# Designing a nanobody against serine acetyltransferase

The target was a bacterial serine acetyltransferase: MGLPERLVSKRGSRLARLALMPFNISIPAAVEIGKDFRLVHYGFGTIILPEVTIGDRVRIYHQVTVGRKDAHLTRDQSGFERIVIGDDVVLFPGCKVLGGPGVTTIGNGTMIGANAVLLTSTGENEIWAGNPARLVGHRKDL

The starting nanobody, numbered sequentially like the target, was: QVQLVESGGGLVQAGGSLRLSCAASGSILDVMFMGWYRQAPGKQRELVAAIDYLGEISYADSVKGRFTLSRDNAKNTVYLQMNSLKPEDTAVYYCNVISEDTYWGQGTQVTVSS

Folding the sequences together gives this model.
């Protein structure tokens, strides 16, 4: 476990939050994070909304955004509830996971490609790519 | 723009060998999946061999022990070494790379005569 992952695990501490500033990372304390979380390439520039749940063994690269589709609306105007990132998910560099309305779920084992813009929930063990992201493969077809 | 160029197909006798290659032009970053598919006449396209982002290689049961997938990062090229070829391996073979988008080669014909 590298330094950024250790600081994120302690992000309720003011000292840890200050130490995270050089990484330009925003992962609020409200984000629930499972075991063995990884920030690949230190997670530089990665931003995650508070209403996010992250499962076990998730890998998130640099420049990833986990946010809501309707950011132009206030929270009381928005139908956004939560984004649930399943176990073993990989979010590749620069991808955007934009949720809502309701709960948006990234199924266990799914991969979201570099710079992809995901606007919907996924199934399990899927491979999504493009802008807008579309299903382009399955990890379990092998 | 990424383009995939396949080569190495052809006609071979049963028991023989062929080596397919797939060269990528352009920059491919953060490959999630790189694999070979094949499609025989009248059949659906099927996955033959693949390498994932962790470098784990998987094979279809029908080719295990006979086919070997490898990659040359310096040349942006992936190879499929096909040994002990059988007539049922006859198909068009397609390279597929998934990264920021999905990319397909044009296909290369492999014909195995008995």
């Amino acid at each position: 476990m590298g330094l950024p992952e250790r600081l994120v695990s302690k992000r309720g501490s003011r000292l840890a939050r200050l130490a995270l500033m050089p990484f330009n990372i925003s992962i609020p304390a409200a984000v629930e994070i499972g075991k063995d979380f990884r920030l690949v390439h230190y997670g530089f520039g990665t931003i995650i909304l508070p209403e996010v749940t992250i499962g076990d063994r998730v890998r998130i690269y640099h420049q990833v955004t986990v946010g809501r589709k309707d950011a132009h609306l206030t929270r009381d105007q928005s139908g956004f509830e939560r984004i649930v990132i399943g176990d073993d998910v990989v979010l590749f560099p620069g991808c955007k996971v934009l949720g809502g309305p309701g709960v948006t779920t990234i199924g266990n084992g799914t991969m979201i490609g570099a710079n992809a813009v995901l606007l919907t929930s996924t199934g399990e063990n899927e491979i999504w790519a493009g802008n807008p992201a579309r299903l382009v493969g399955h990890r379990k077809d092998l | 723009q990424v383009q995939l160029v396949e080569s190495g197909g052809g006609l071979v006798q049963a028991g023989g060998s062929l080596r397919l290659s797939c060269a990528a032009s352009g920059s491919i970053l953060d490959v999630m999946f790189m694999g070979w598919y094949r499609q025989a006449p009248g059949k659906q396209r099927e996955l033959v061999a693949a390498i994932d982002y962790l470098g784990e290689i998987s094979y279809a049961d029908s080719v295990k022990g006979r086919f070997t997938l490898s990659r040359d990062n310096a040349k942006n090229t992936v190879y499929l070494q096909m040994n002990s070829l059988k007539p049922e391996d006859t198909a068009v073979y397609y390279c597929n790379v998934i990264s920021e988008d999905t990319y397909w080669g044009q296909g290369t014909q492999v014909t195995v005569s008995s």

All structures and binding outcomes described here were computed, and none was measured in an experiment.

## Contacts of CDR2 and CDR3

The first variant was Y53R/S99A/D101N/T102L. In the binder's CDR2, Y53 had rested against target V90, F92 and M111. In CDR3, S99 had grazed target G113, A114 and A129, D101 had formed a salt bridge with target R134, and T102 had lain against target V136. By the model, the variant was less likely to bind, and the starting design remained the parent sequence. No reliable pose emerged. Placing a charge on a hydrophobic patch and removing a salt bridge were both plausible causes, but the mutations could not be judged separately.

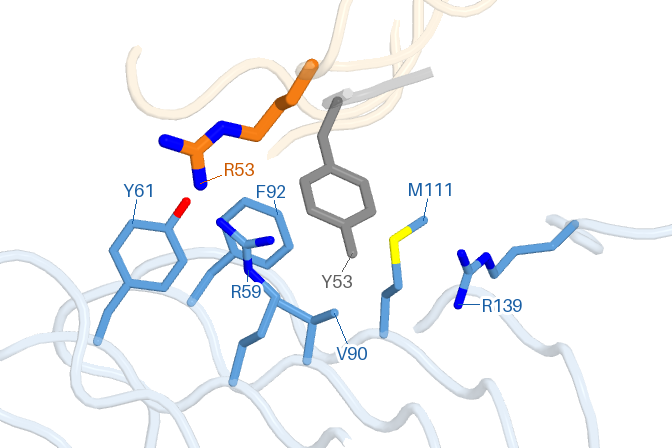
Y53R overlaid on the parent pose near target V90, F92 and M111, with the old side chain in gray, the new one in orange and target residues in blue. These views use one predicted model apiece and draw its polar contacts as dashes; the text goes by what most predictions agree on, which may be fewer bonds.

A50L enlarged a CDR2 residue that had only brushed target L142. The mutation was predicted to be damaging and was dropped. The model could not place the variant with confidence, perhaps because there was too little room for a leucine.

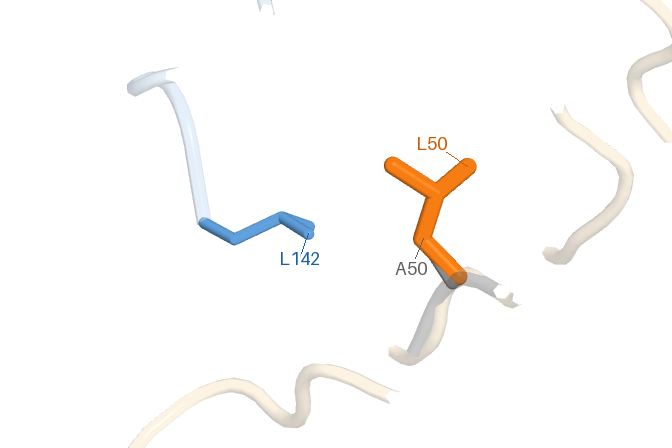
A50L overlaid on the parent pose beside target L142.

## CDR1 and the CDR3 loop

M32I/F33R changed adjacent CDR1 residues. M32 had sat against target F92, M111, G113 and I127, and F33 against target I127 and L142. The modelled interaction became stronger, and this variant became the parent sequence. I32 kept the hydrophobic contacts with F92, M111 and I127. R33 formed a salt bridge with target D141 and a hydrogen bond to the backbone of target H138. Arginine is long enough to carry hydrogen bond donors past a nonpolar surface to acceptors beyond it, which may explain the gain, although I32 could also have contributed.

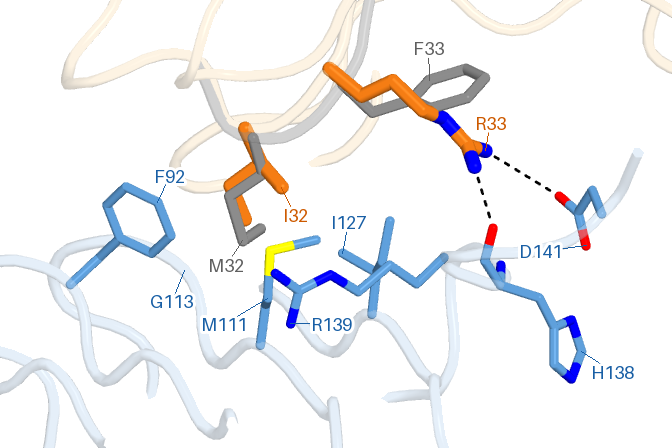
M32I/F33R with target F92, M111, I127, H138 and D141.

In CDR3, E100 had touched target A114 and made a backbone-to-backbone hydrogen bond with target G130. Shortening it through E100S was predicted to be advantageous, and the mutation was carried forward. The backbone bond survived, but the contact with A114 disappeared, as did those of binder L29 with A114 and binder D30 with target F92. The contacts therefore did not explain the improvement. Possibly the glutamate had been costly to hold at the interface without a charged partner.

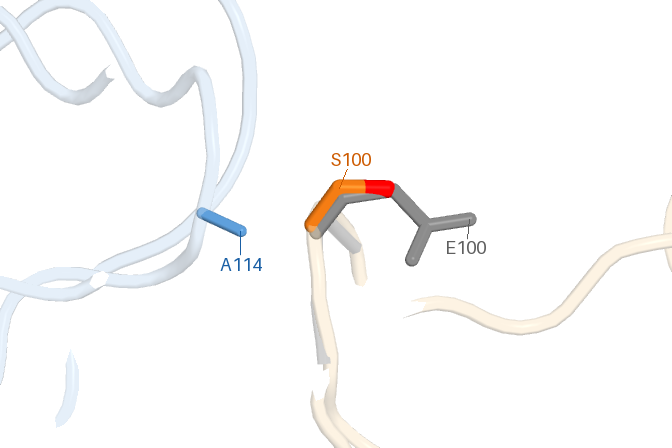
E100S beside target A114.

D101N was next tested alone, replacing the acidic partner of target R134 with a neutral amide. The modelled interaction weakened, so D101 stayed. N101 only skimmed target A129 and G130, and a new contact between binder S100 and target A114 did not compensate. Because asparagine and aspartate are nearly the same size, the result pointed to the negative charge as the useful feature.

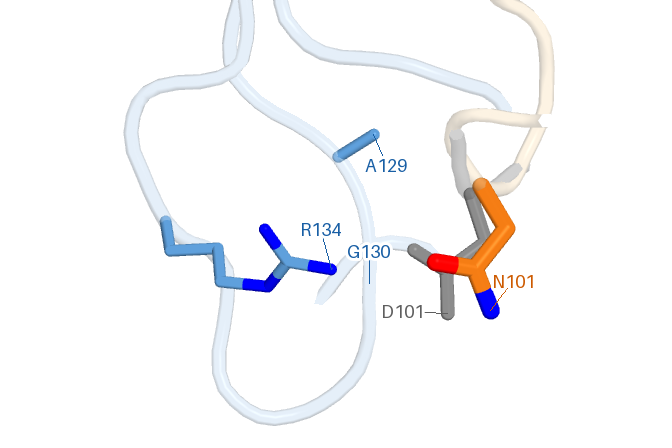
D101N with target A129, G130 and R134.

## The surface around target F92 and I127

Y53R/D101N paired the same substitution with one in CDR2. In the current parent sequence, Y53 had lain on target F92 and M111 and hydrogen-bonded to target R139, while D101 had bridged to R134. This variant was far less likely to bind, by the model, and was set aside. It had no dependable pose. Since D101N alone had cost less, R53 probably added harm of its own: it exchanged an aromatic ring for a positive charge near target R59 and R139.

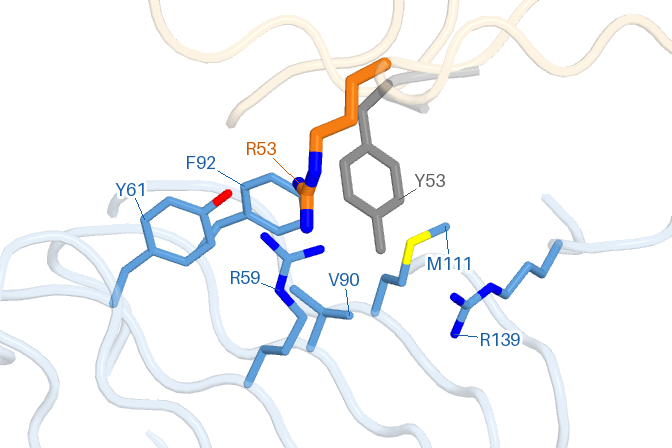
Y53R overlaid on the parent pose among target R59, F92, M111 and R139.

D30E/I98G lengthened a CDR1 residue that had touched target P93 and removed a CDR3 side chain that had rested on target I127 and V136. The pair was predicted to be severely damaging, and neither mutation was kept. The binder's position became uncertain. Glycine was the likelier cause, as it gives up hydrophobic contact and loosens the backbone, but it was not tested alone.

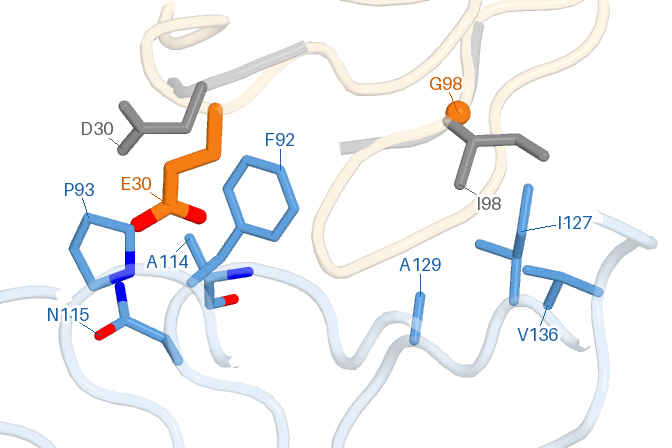
D30E/I98G overlaid on the parent pose with target P93, I127 and V136.

I32Y put an aromatic ring in CDR1 where isoleucine had nestled against target F92, M111 and I127. The modelled interaction became much weaker, and I32 was retained. No convincing pose was found. Methionine and isoleucine had both been accommodated here, which suggested that the site suited aliphatic side chains and that tyrosine was too bulky or too rigid.

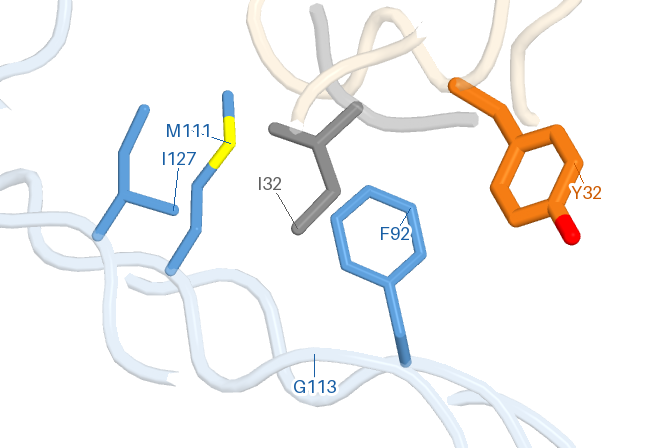
I32Y with target F92, M111, G113 and I127.

R33N/S58Y replaced both the arginine that had bonded to target H138 and D141 and a CDR2 serine that had touched target L142. By the model, binding became far less likely, so the parent sequence was unchanged. The variant did not settle into a clear pose. Asparagine lacks the reach and charge of arginine, and tyrosine may have crowded L142, but their effects could not be separated.

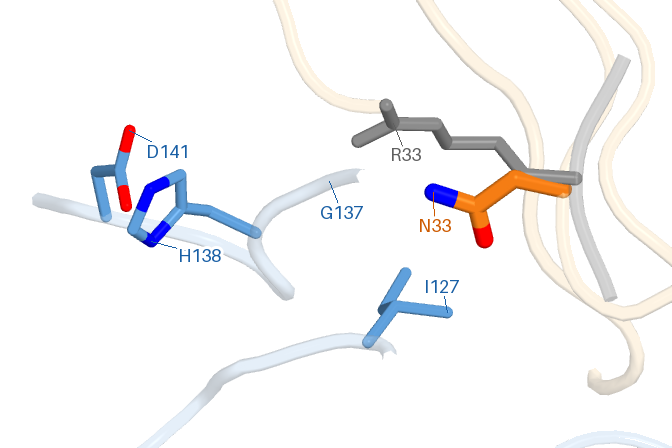
R33N with target I127, H138 and D141.

## The CDR3 backbone and the edge of CDR2

S99Q lengthened the CDR3 serine that had made only slight contact with target G113, A114 and A129. The model predicted an advantage, and Q99 entered the parent sequence. Its backbone formed a hydrogen bond with that of target A114. Binder I32 also came against target G113, and binder D101 against target G130. As the new bond involved only main-chain atoms, glutamine probably acted indirectly, by changing how the loop sat on the target.

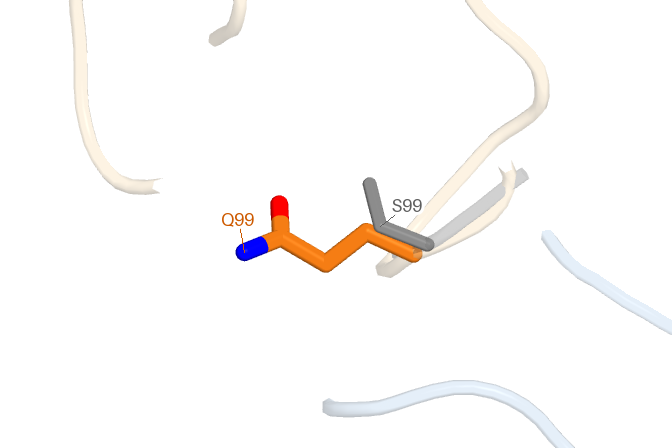
A close-up of S99Q, with no target residue near enough to be drawn.

The next variant was M34T/Y53F/L54E/T102N. In CDR1, M34 had made no lasting contact with the target. In CDR2, Y53 had covered target F92 and M111, and L54 had grazed target R59. In CDR3, T102 had touched target V136. The combination was more likely to bind, by the model, and all four mutations were adopted. E54 formed a salt bridge with target R59, and F53 lay against target R59 and V90 as well as F92 and M111. T34 still had no steady contact, and N102 remained on V136. An acid facing an arginine and a nonpolar ring on a hydrophobic patch were both reasonable explanations, but neither was isolated.

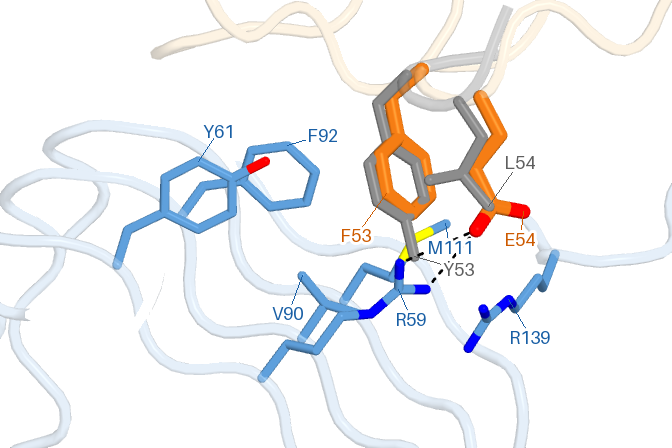
Y53F/L54E with target R59, V90, F92 and M111.

## Near target P93, D141 and V136

D30W/R33V altered two CDR1 residues. D30 had touched target P93, while R33 had lain against target D141, formed a salt bridge with it and bonded to the H138 backbone. The modelled interaction weakened sharply, and the variant was discarded. W30 spread over target H41, Y61, H62, P93 and A114, and binder E54 gained a salt bridge to target R139. However, V33 touched only target L142, and the contacts of binder I32 with G113 and binder D101 with G130 were lost. The broad tryptophan contact may have failed to offset the missing arginine bonds, or may itself have shifted the binder.

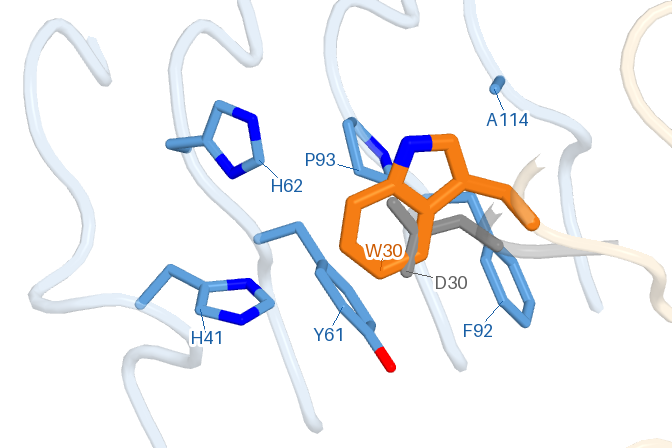
D30W with target H41, Y61, H62, P93 and A114.

R33A changed only the arginine, the partner of target H138 and D141. It was predicted to be highly damaging, so R33 stayed. A33 touched target L142 but made neither polar bond, and binder framework residue L47 lost its contact with L142. This single mutation supported the inference that the arginine's charge and reach mattered, and that its removal had also hurt the asparagine and valine variants.

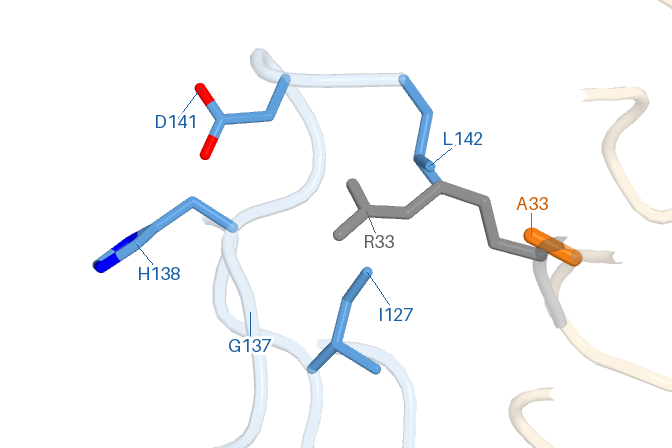
R33A with target H138, D141 and L142.

Y59R replaced a binder CDR2 tyrosine that had only just reached target L142. The model made this variant much less likely to bind, and it was not pursued. The new arginine had no persistent target contact, and binder R33 no longer lay closely against target D141. These small changes did not account for so large an effect. The tyrosine may have helped support the binder's own structure.

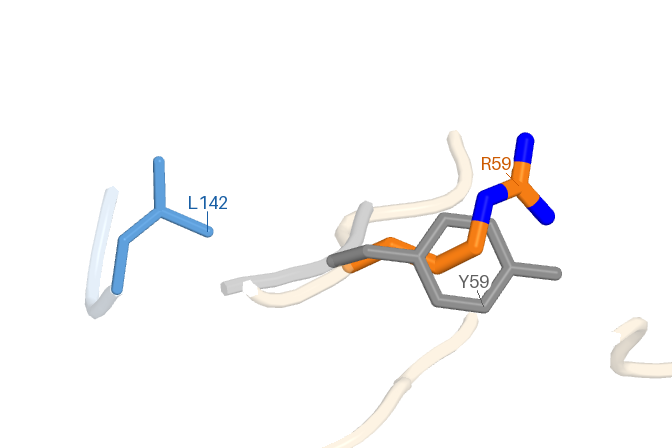
Binder mutation Y59R beside target L142.

N102S shortened the CDR3 residue lying on target V136. The change was predicted to be tolerated, with essentially no gain or loss, and the parent sequence kept N102. Serine still touched V136, suggesting that either small polar residue could serve. Binder R33 again lost its close packing against target D141, so that contact alone seemed to matter little.

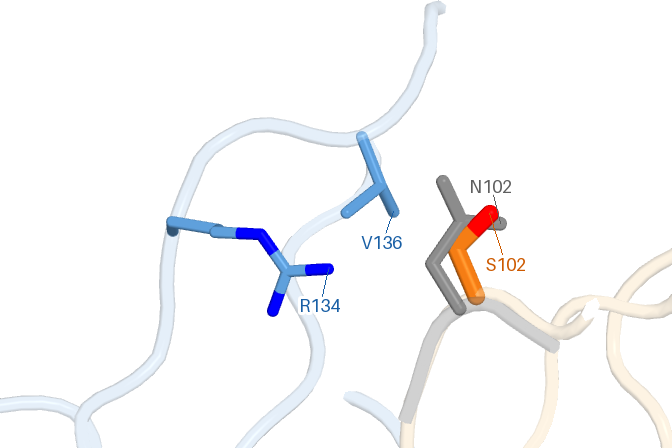
N102S with target R134 and V136.

## The interface as a whole

The best design carried M32I/F33R/M34T/Y53F/L54E/S99Q/E100S/T102N. It had a confidently modelled interface and was predicted to be far more likely to bind than the starting nanobody.

Its sequence was: QVQLVESGGGLVQAGGSLRLSCAASGSILDVIRTGWYRQAPGKQRELVAAIDFEGEISYADSVKGRFTLSRDNAKNTVYLQMNSLKPEDTAVYYCNVIQSDNYWGQGTQVTVSS

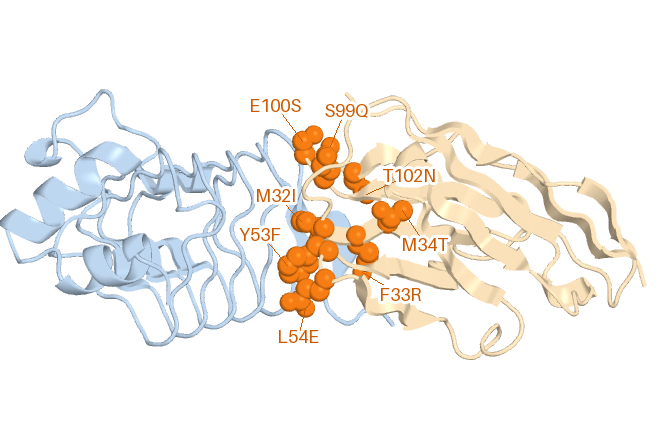
The final complex, with the target in pale blue, the binder in pale orange and side chains that differ from the start as orange spheres.

The predictions favored a hydrophobic center bordered by complementary charges. On the binder, an aliphatic residue at 32, an aromatic ring at 53 and isoleucine at 98 covered target V90, F92, M111, I127 and V136. Around them, binder R33 engaged target D141 and H138, and binder D101 paired with target R134, both supported by single mutations. Binder E54 paired with target R59, though it was only tested in combination. In CDR3, Q99 and S100 were preferred and made backbone bonds to target A114 and G130, while position 102 accepted asparagine or serine.

The predictions argued against shortening binder R33, neutralizing D101, introducing tyrosine at 32 or leucine at 50, and replacing Y59 with arginine. Less directly, they also disfavored arginine at 53 and glycine at 98. Overall, they favored side chains that fitted the nonpolar surface without crowding it and kept the surrounding charge pairs intact.